Student: The target is a DUF7793 domain-containing protein from Arthrobacter, with this sequence: MVDSAVPIPDETATAADDCVSEPRESHAEVYQDDGHVTIVLPAGEVITGGIAAQAAKEFEGLAGTGFSPLLLELTGVESLTRTARKIFGAARNASAVAVVGSSQVDRVIANFLLGGDLPPCPTRYFSSKSDALNWLRGKAR

The starting design is a 64-residue minibinder: SEKELIKFLKKAITKKDKKKNAELIIEKLKGFKKDIKVFENIIENEDDEDKKDFLKSVLKVLLQ

Modelled complex:
């Protein structure tokens, strides 16, 4: 009795493709803001290569063939793997990257990220989202 | 003493929780240049490259 074999009209229960816990996979939120793309990494989670790849793919889709400033919010994440760091460092469509956290531990995780290979663009850590946005506006010109 | 510091640091770096490890180390070492050098030596002797990279990131906070 497989759910896809049970032809349930799931349009009203789309979140329940049933059967399963798969929809609970962690992922980054990636969206176009005014003048930059924002990536919000999932708080409380280890940022794996899979999460980083998903975020990088969505960023690339939003930046298109050009360059976009990037706001990367890592506040509250548990840690970042070396694979995730490598994937973020391979990004090529960022004109500037502002990394945002709120605590000294968030700064440690940001230092880990920034200690790998970096995109060929200005990259800087901020403890305030508004400072990060101001800096991005200055670099995105 | 340096002996007790090394014991503390080795205990802190073996904990699973990377965030707690970082917090304990930063709290213990901030402002103490000699103690930070002991930490640097422990980092250089660490065999686990993932742990080593993370501890270097902690060190950067201490050196700022």
């Amino acid at each position: 009795m497989v759910d896809s074999a049970v032809p349930i009209p799931d349009e009203t229960a789309t979140a329940a493709d049933d059967c399963v816990s798969e929809p609970r996979e962690s992922h980054a939120e990636v969206y176009q803001d005014d003048g930059h793309v924002t990536i919000v990494l999932p708080a409380g989670e280890v940022i794996t290569g899979g999460i980083a790849a998903q975020a990088a793919k969505e960023f690339e889709g939003l930046a298109g063939t050009g360059f976009s400033p990037l706001l990367l919010e890592l506040t509250g994440v548990e840690s970042l793997t070396r694979t995730a760091r490598k994937i973020f460092g391979a990004a090529r469509n960022a004109s500037a990257v502002a990394v945002v956290g709120s605590s000294q531990v968030d700064r440690v995780i940001a230092n880990f990220l920034l200690g790998g290979d970096l995109p060929p663009c200005p990259t800087r850590y901020f403890s305030s989202k508004s400072d990060a946005l101001n800096w991005l506006r200055g670099k995105a010109r | 003493s340096e002996k007790e510091l090394i014991k503390f640091l080795k205990k802190a770096i073996t904990k699973k929780d990377k965030k707690k490890n970082a917090e304990l180390i930063i709290e213990k070492l901030k402002g103490f240049k000699k103690d930070i050098k002991v930490f640097e030596n422990i980092i250089e002797n660490e065999d686990d490259e993932d742990k080593k990279d993370f501890l270097k990131s902690v060190l950067k906070v201490l050196l700022q």

What is the site like?

Tutor: It spans the target's loop residues Val46, Gly76 to Thr81 and Ser103, its helical Arg82 and Arg85, and a helical stretch from Gln104 to Phe112. Every structure and outcome we discuss comes from computation, and none from measurement.

Student: The starting design has no reliable placement on the target, so Glu23, in the binder's second helix, has no assignable partners. Is p.Glu23Thr predicted to help or hurt?

Tutor: Neither. With the smaller, neutral threonine the placement is still uncertain, and the parent sequence, meaning the best design so far, stays as it is.

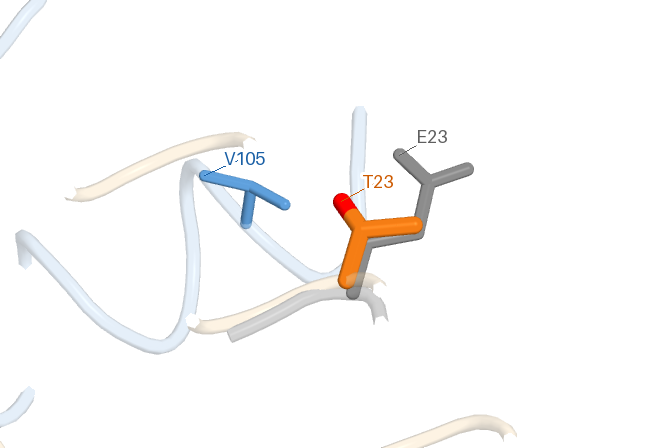
The p.Glu23Thr replacement, with the old side chain gray, the new one orange and target Val105 blue. Throughout, dashed lines are the polar contacts of just the one model drawn; the description keeps to bonds found in a majority of the models.

Student: The binder's Asp17, in a loop, and Asp53, in its fourth helix, also lack defined contacts. Is predicted binding lost with p.Asp17Glu + p.Asp53Phe?

Tutor: Yes, it declines. There is no dependable model of the complex to explain why.

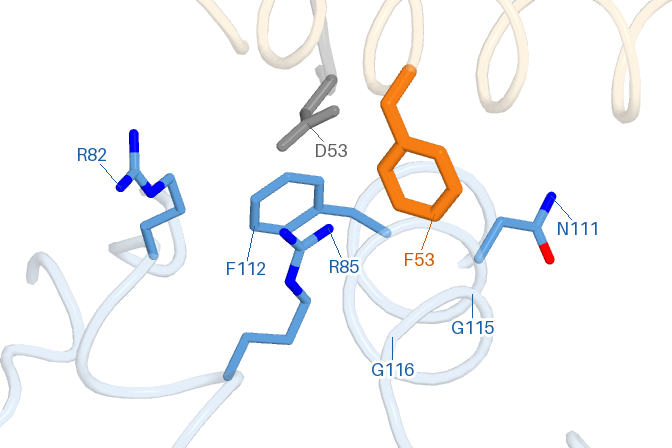
The p.Asp53Phe replacement with target Arg82, Arg85, Asn111 and Phe112.

Student: Lys60, in that same helix, has no clear partner either. Does p.Asp53Gln + p.Lys60Asn impair modelled binding?

Tutor: Yes, it is impaired. Two charges give way to amides, but the binder remains unplaced and the cause is unclear.

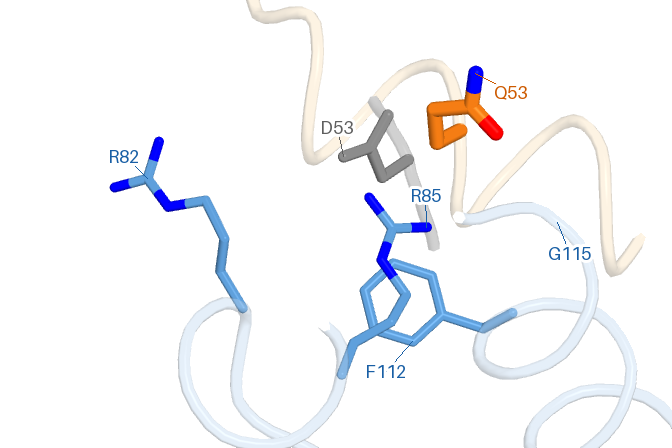
The p.Asp53Gln replacement with target Arg82, Arg85 and Phe112.

Student: The contacts of Ile26, in the binder's second helix, are likewise undefined. Is predicted binding enhanced by p.Ile26Leu + p.Lys60Gln?

Tutor: Yes, enhanced, and both replacements enter the parent sequence. The binder now docks convincingly, with Leu26 against target Gln104 and Gln60 against target Asn111. Leucine's shape may fit better, or a neutral amide may suit Asn111, but their contributions can't be separated.

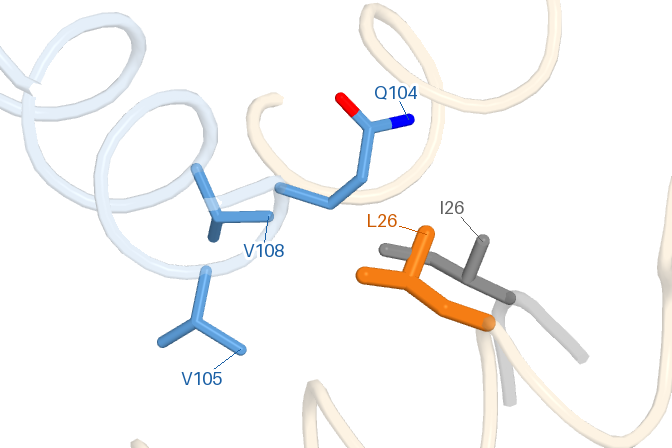
The p.Ile26Leu replacement with target Gln104, Val105 and Val108.

Student: Binder Glu23 now rests on target Val105, and Phe54, in the fourth helix, on target Val108 and Phe112. Is the p.Glu23Leu + p.Phe54Val mutant's expected binding stronger or weaker?

Tutor: Much weaker, and the docking becomes uncertain again. Valine may be too short to cover the hydrophobic surface under the ring, though Leu23 could also be responsible.

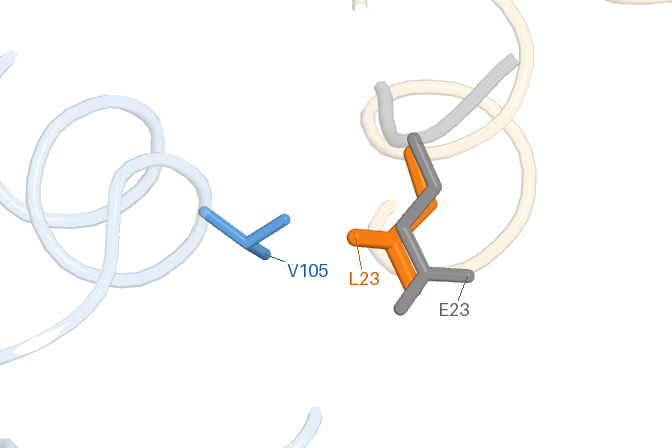
The p.Glu23Leu replacement laid onto the earlier design's pose, with target Val105.

Student: Lys19, in the binder's second helix, lies against target Glu78 and Val105. Does p.Lys19Pro help or hurt in the prediction?

Tutor: It hurts, leaving no trustworthy placement. Proline removes a long, positive side chain beside an acidic residue and constrains the backbone; either could matter.

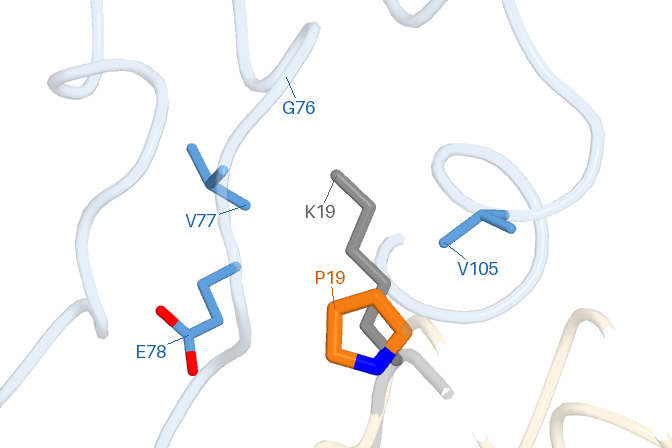
The p.Lys19Pro replacement with target Gly76, Val77, Glu78 and Val105.

Student: Is modelled binding lost with p.Lys19Gln, at that same lysine?

Tutor: Yes, it declines. Glutamine keeps both contacts and even hydrogen-bonds to the backbone of target Val77. That suggests the missing positive charge is worth more than the added bond.

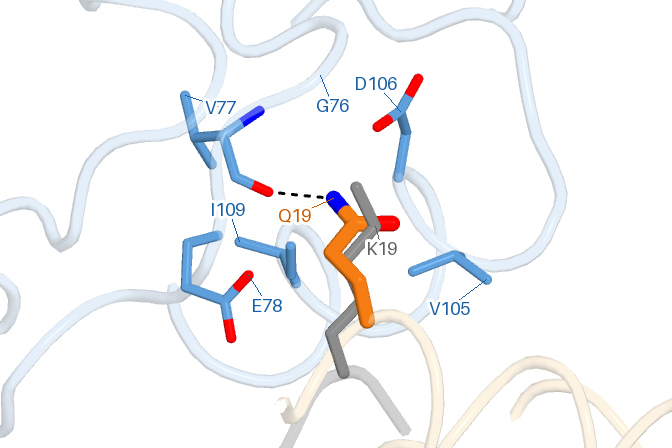
The p.Lys19Gln replacement with target Val77, Glu78, Val105 and Asp106.

Student: Ser57, in the binder's fourth helix, nestles against target Val108, Asn111 and Phe112. Its backbone hydrogen-bonds to Asn111, and its hydroxyl to the Phe112 backbone. Does p.Ser57Ile impair predicted binding?

Tutor: Yes, severely, and the binder no longer settles into a clear position. The space is probably too tight for a bulky, branched side chain.

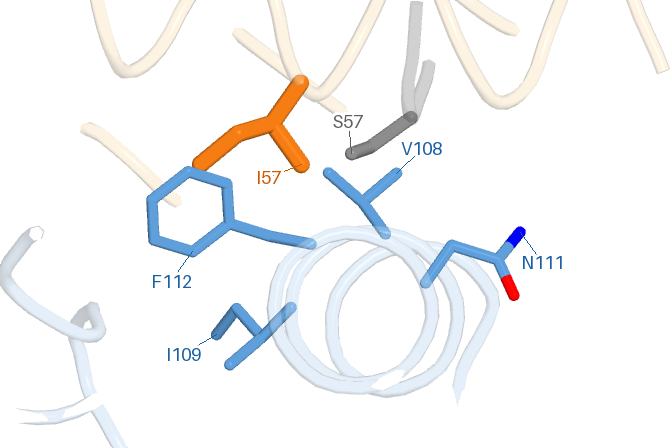
The p.Ser57Ile replacement with target Val108, Ile109, Asn111 and Phe112.

Student: Binder Asp17 sits near target Glu78, another negative charge. Is computed binding enhanced by p.Asp17Glu alone?

Tutor: No, essentially unaltered, so the parent sequence keeps aspartate. Glu17 makes no lasting contact with the target, and any relief from repulsion seems to count for little.

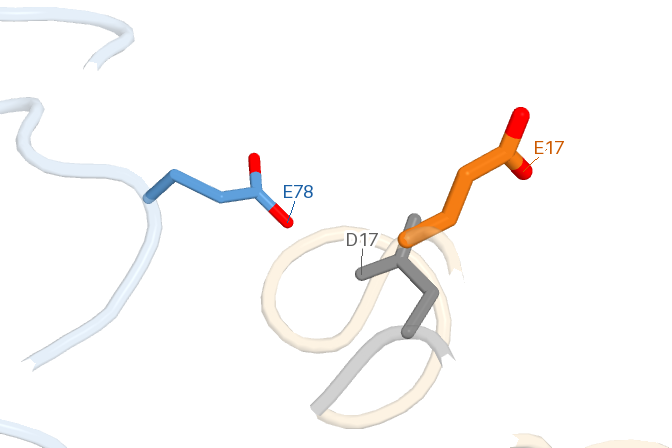
The p.Asp17Glu replacement with target Glu78.

Student: Back to binder Lys19, beside target Glu78 and Val105. Which word fits the predicted binding of p.Lys19Arg, stronger or weaker?

Tutor: Stronger, by a wide margin, and Arg19 joins the parent sequence. It keeps those contacts, reaches target Gly76, hydrogen-bonds to the Val77 backbone and forms a salt bridge with Asp106. Binder Phe54 also picks up target Ile109. Arginine's broad guanidinium group probably suits this acidic spot by combining lysine's charge with the hydrogen bonding that glutamine offers.

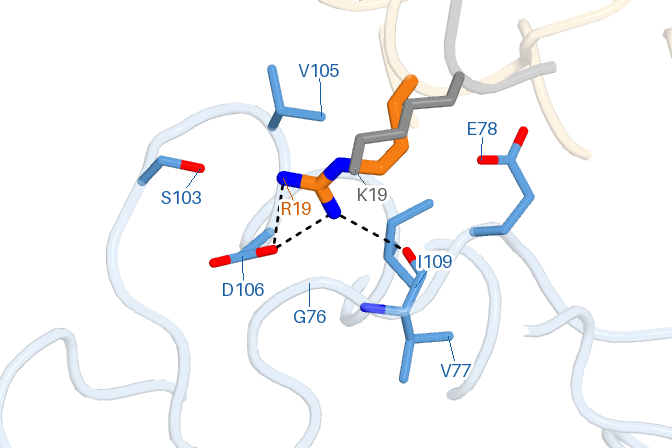
The p.Lys19Arg replacement with target Gly76, Val77, Glu78, Val105 and Asp106.

Student: In the binder's fourth helix, Phe54 covers target Val108, Ile109 and Phe112, while Val61 meets target Arg107 and Val108. Is p.Phe54Tyr + p.Val61Tyr expected to help or hurt?

Tutor: It hurts badly. Tyr54 only grazes Val108 and Phe112, although Tyr61 keeps its neighbours and adds target Gln104. Binder Ala22 shifts from target Val108 to Val105. The extra bulk may push the helices out of their fit, but neither tyrosine can be singled out.

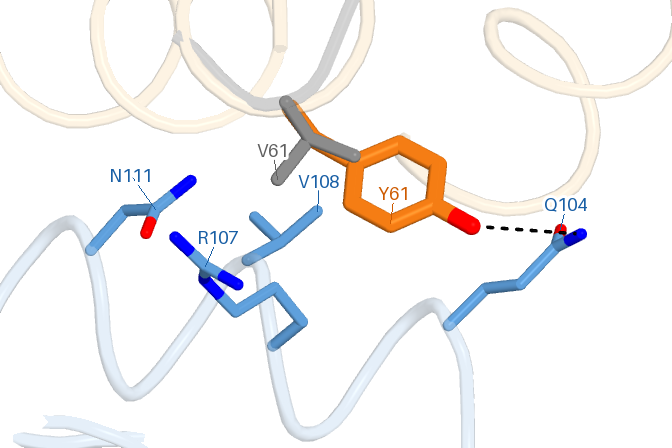
The p.Val61Tyr replacement with target Gln104, Arg107, Val108 and Asn111.

Student: On the same helix, binder Glu49 just brushes target Arg82, and Phe54 sits on its hydrophobic patch. Is predicted binding lost with p.Glu49Gln + p.Phe54Ser?

Tutor: Yes, it declines sharply, despite a new hydrogen bond from binder Arg19 to target Ser103. Gln49 has no stable partner, and Ser54 hardly reaches target Phe112. Losing the ring's packing is a plausible cause, though this pair doesn't isolate it.

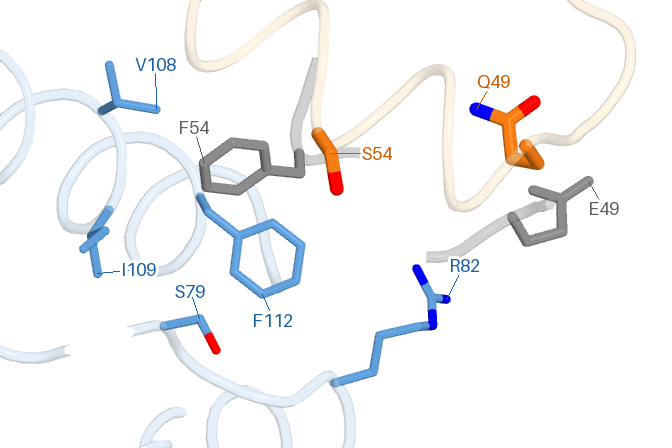
The p.Glu49Gln + p.Phe54Ser mutant with target Arg82, Val108, Ile109 and Phe112.

Student: Binder Arg19 links the target's Gly76 to Glu78 loop with Val105 and Asp106. Does p.Arg19Tyr impair modelled binding?

Tutor: Yes, greatly. Tyrosine lies instead on target Ser79, Val108 and Ile109, without the salt bridge or the Val77 hydrogen bond. Binder Lys18 also loses its contacts with target Glu78 and Ser79. Aromatic packing apparently can't substitute for that polar network.

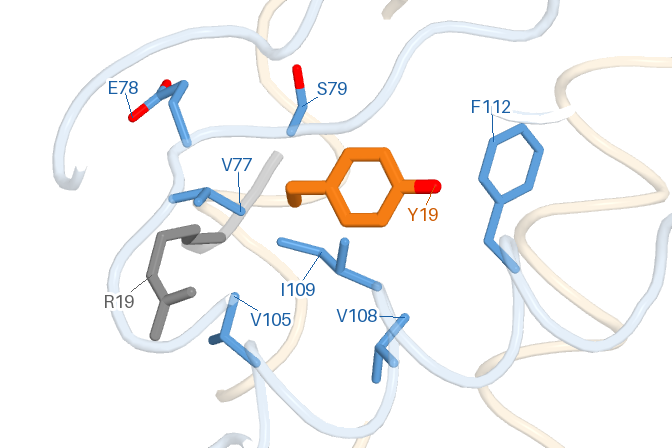
The p.Arg19Tyr replacement with target Glu78, Ser79, Val108 and Ile109.

Student: Asp50, in the binder's fourth helix, forms a salt bridge with target Arg82. Is predicted binding enhanced by p.Asp50Gln?

Tutor: Yes, enhanced, and Gln50 is carried forward. It gives up the salt bridge but hydrogen-bonds to target Arg85 and the Leu80 backbone, while lying against Arg82 and Phe112. Binder Gln64 also meets target Arg107. The longer amide can both donate and accept hydrogen bonds, which probably outweighs the lost charge pairing.

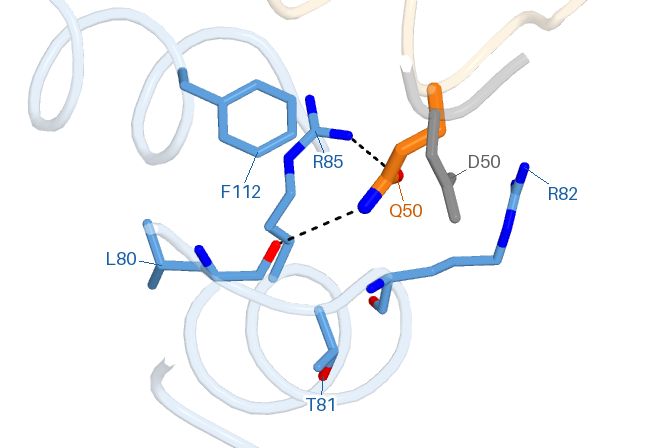
The p.Asp50Gln replacement with target Leu80, Arg82, Arg85 and Phe112.

Student: Binder Asp17 is still near target Glu78, and Ser57 against target Val108, Asn111 and Phe112. Is computed binding stronger or weaker for p.Asp17Pro + p.Ser57Ala?

Tutor: Stronger, and the parent sequence takes both. Pro17 lightly touches target Ser79, and the like-charge pairing is gone. Ala57 loses the hydroxyl's hydrogen bond but retains the other contacts. Binder Lys18 trades target Glu78 and Ser79 for Val46, while Arg19 gains target Ile109 and a backbone-to-backbone hydrogen bond with Glu78. Proline may reshape the loop, and alanine may suit a snug helical position; the credit could belong to either or both.

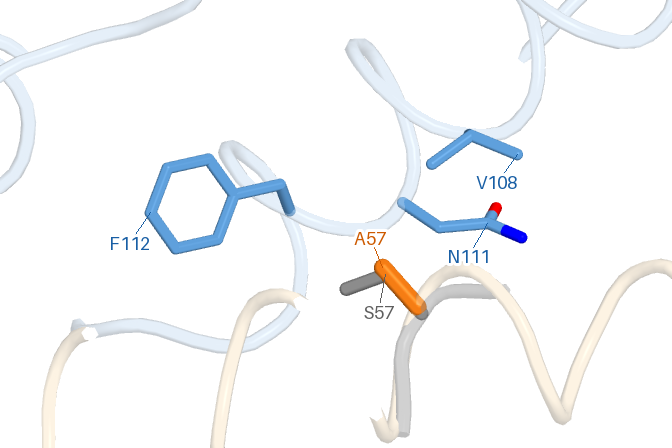
The p.Ser57Ala replacement with target Val108, Asn111 and Phe112.

Student: So the binder's loop residue Lys18 touches target Val46, and Arg19 holds its network around target Glu78 and Asp106. Is p.Lys18Glu + p.Arg19His predicted to help or hurt?

Tutor: It hurts a great deal. Glu18 puts a negative charge near Glu78. His19 still hydrogen-bonds to target Val77 and Glu78 but lacks the Asp106 salt bridge, and binder Ala22 leaves target Val108. Both replacements plausibly worsen the charge match.

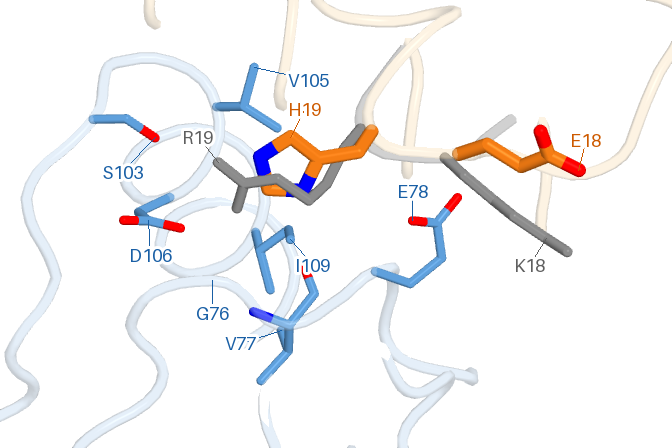
The p.Lys18Glu + p.Arg19His mutant with target Val77, Glu78, Val105 and Asp106.

Student: Binder Phe54 still covers target Val108, Ile109 and Phe112. Is modelled binding lost with p.Phe54Glu?

Tutor: Yes, it declines. Glu54 keeps only Phe112. Elsewhere, binder Lys18 and Arg19 lose target Val46 and Ile109 respectively, Arg19's hydrogen bonds rearrange, and binder Glu49 settles against target Arg82. A carboxylate is probably a poor cover for this nonpolar patch.

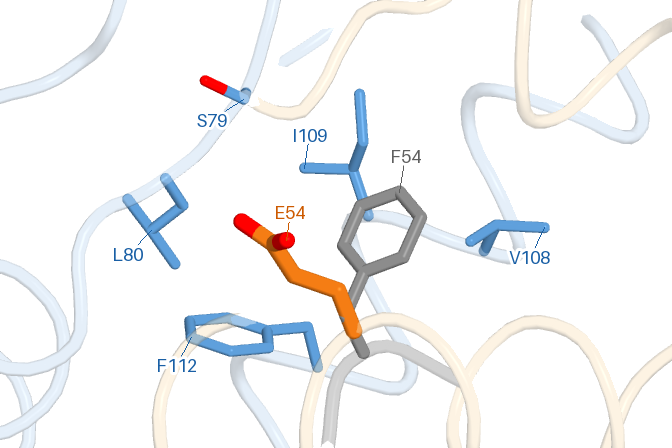
The p.Phe54Glu replacement with target Val108, Ile109 and Phe112.

Student: Which design comes out best overall?

Tutor: The one carrying p.Asp17Pro + p.Lys19Arg + p.Ile26Leu + p.Asp50Gln + p.Ser57Ala + p.Lys60Gln. It has a confidently modelled interface and is predicted to bind far better than the start. Its sequence is: SEKELIKFLKKAITKKPKRKNAELILEKLKGFKKDIKVFENIIENEDDEQKKDFLKAVLQVLLQ

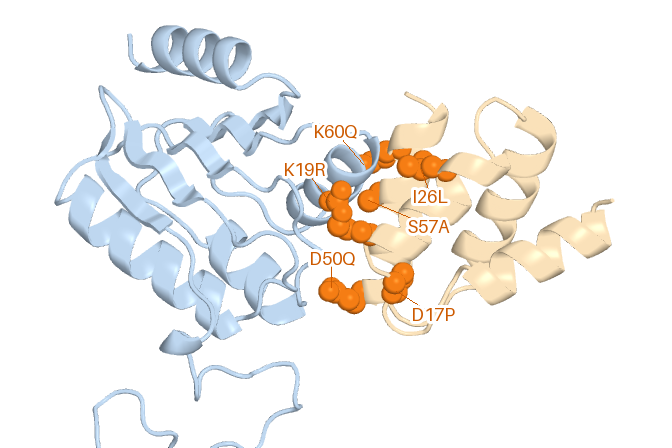
The whole final complex, with the target pale blue, the binder pale orange and side chains that differ from the start as orange spheres.

Student: What does this target want from a binder?

Tutor: The predictions favor arginine at binder position 19, reaching target Asp106 and the loop backbone around Val77, and phenylalanine at 54, covering target Val108, Ile109 and Phe112. They prefer glutamine to aspartate at 50, bonding to target Leu80 and Arg85, while binder Asp53 supplies a salt bridge to Arg85. Position 57 appears to need a small side chain such as alanine.

The binder's Pro17, Leu26, Ala57 and Gln60 are favored as members of pairs, so their individual worth is uncertain. Leu26 rests on target Gln104, Gln60 hydrogen-bonds to target Asn111, and the binder's compact, nonpolar Ala22, Val58 and Val61 gather around target Val108.

The predictions disfavor giving up the positive charge at binder position 19, even for a new hydrogen bond, and putting isoleucine at 57 or glutamate at 54. Paired mutants also caution, less firmly, against valine, serine or tyrosine at 54, a large ring at 61, and an acidic residue at 18 near target Glu78.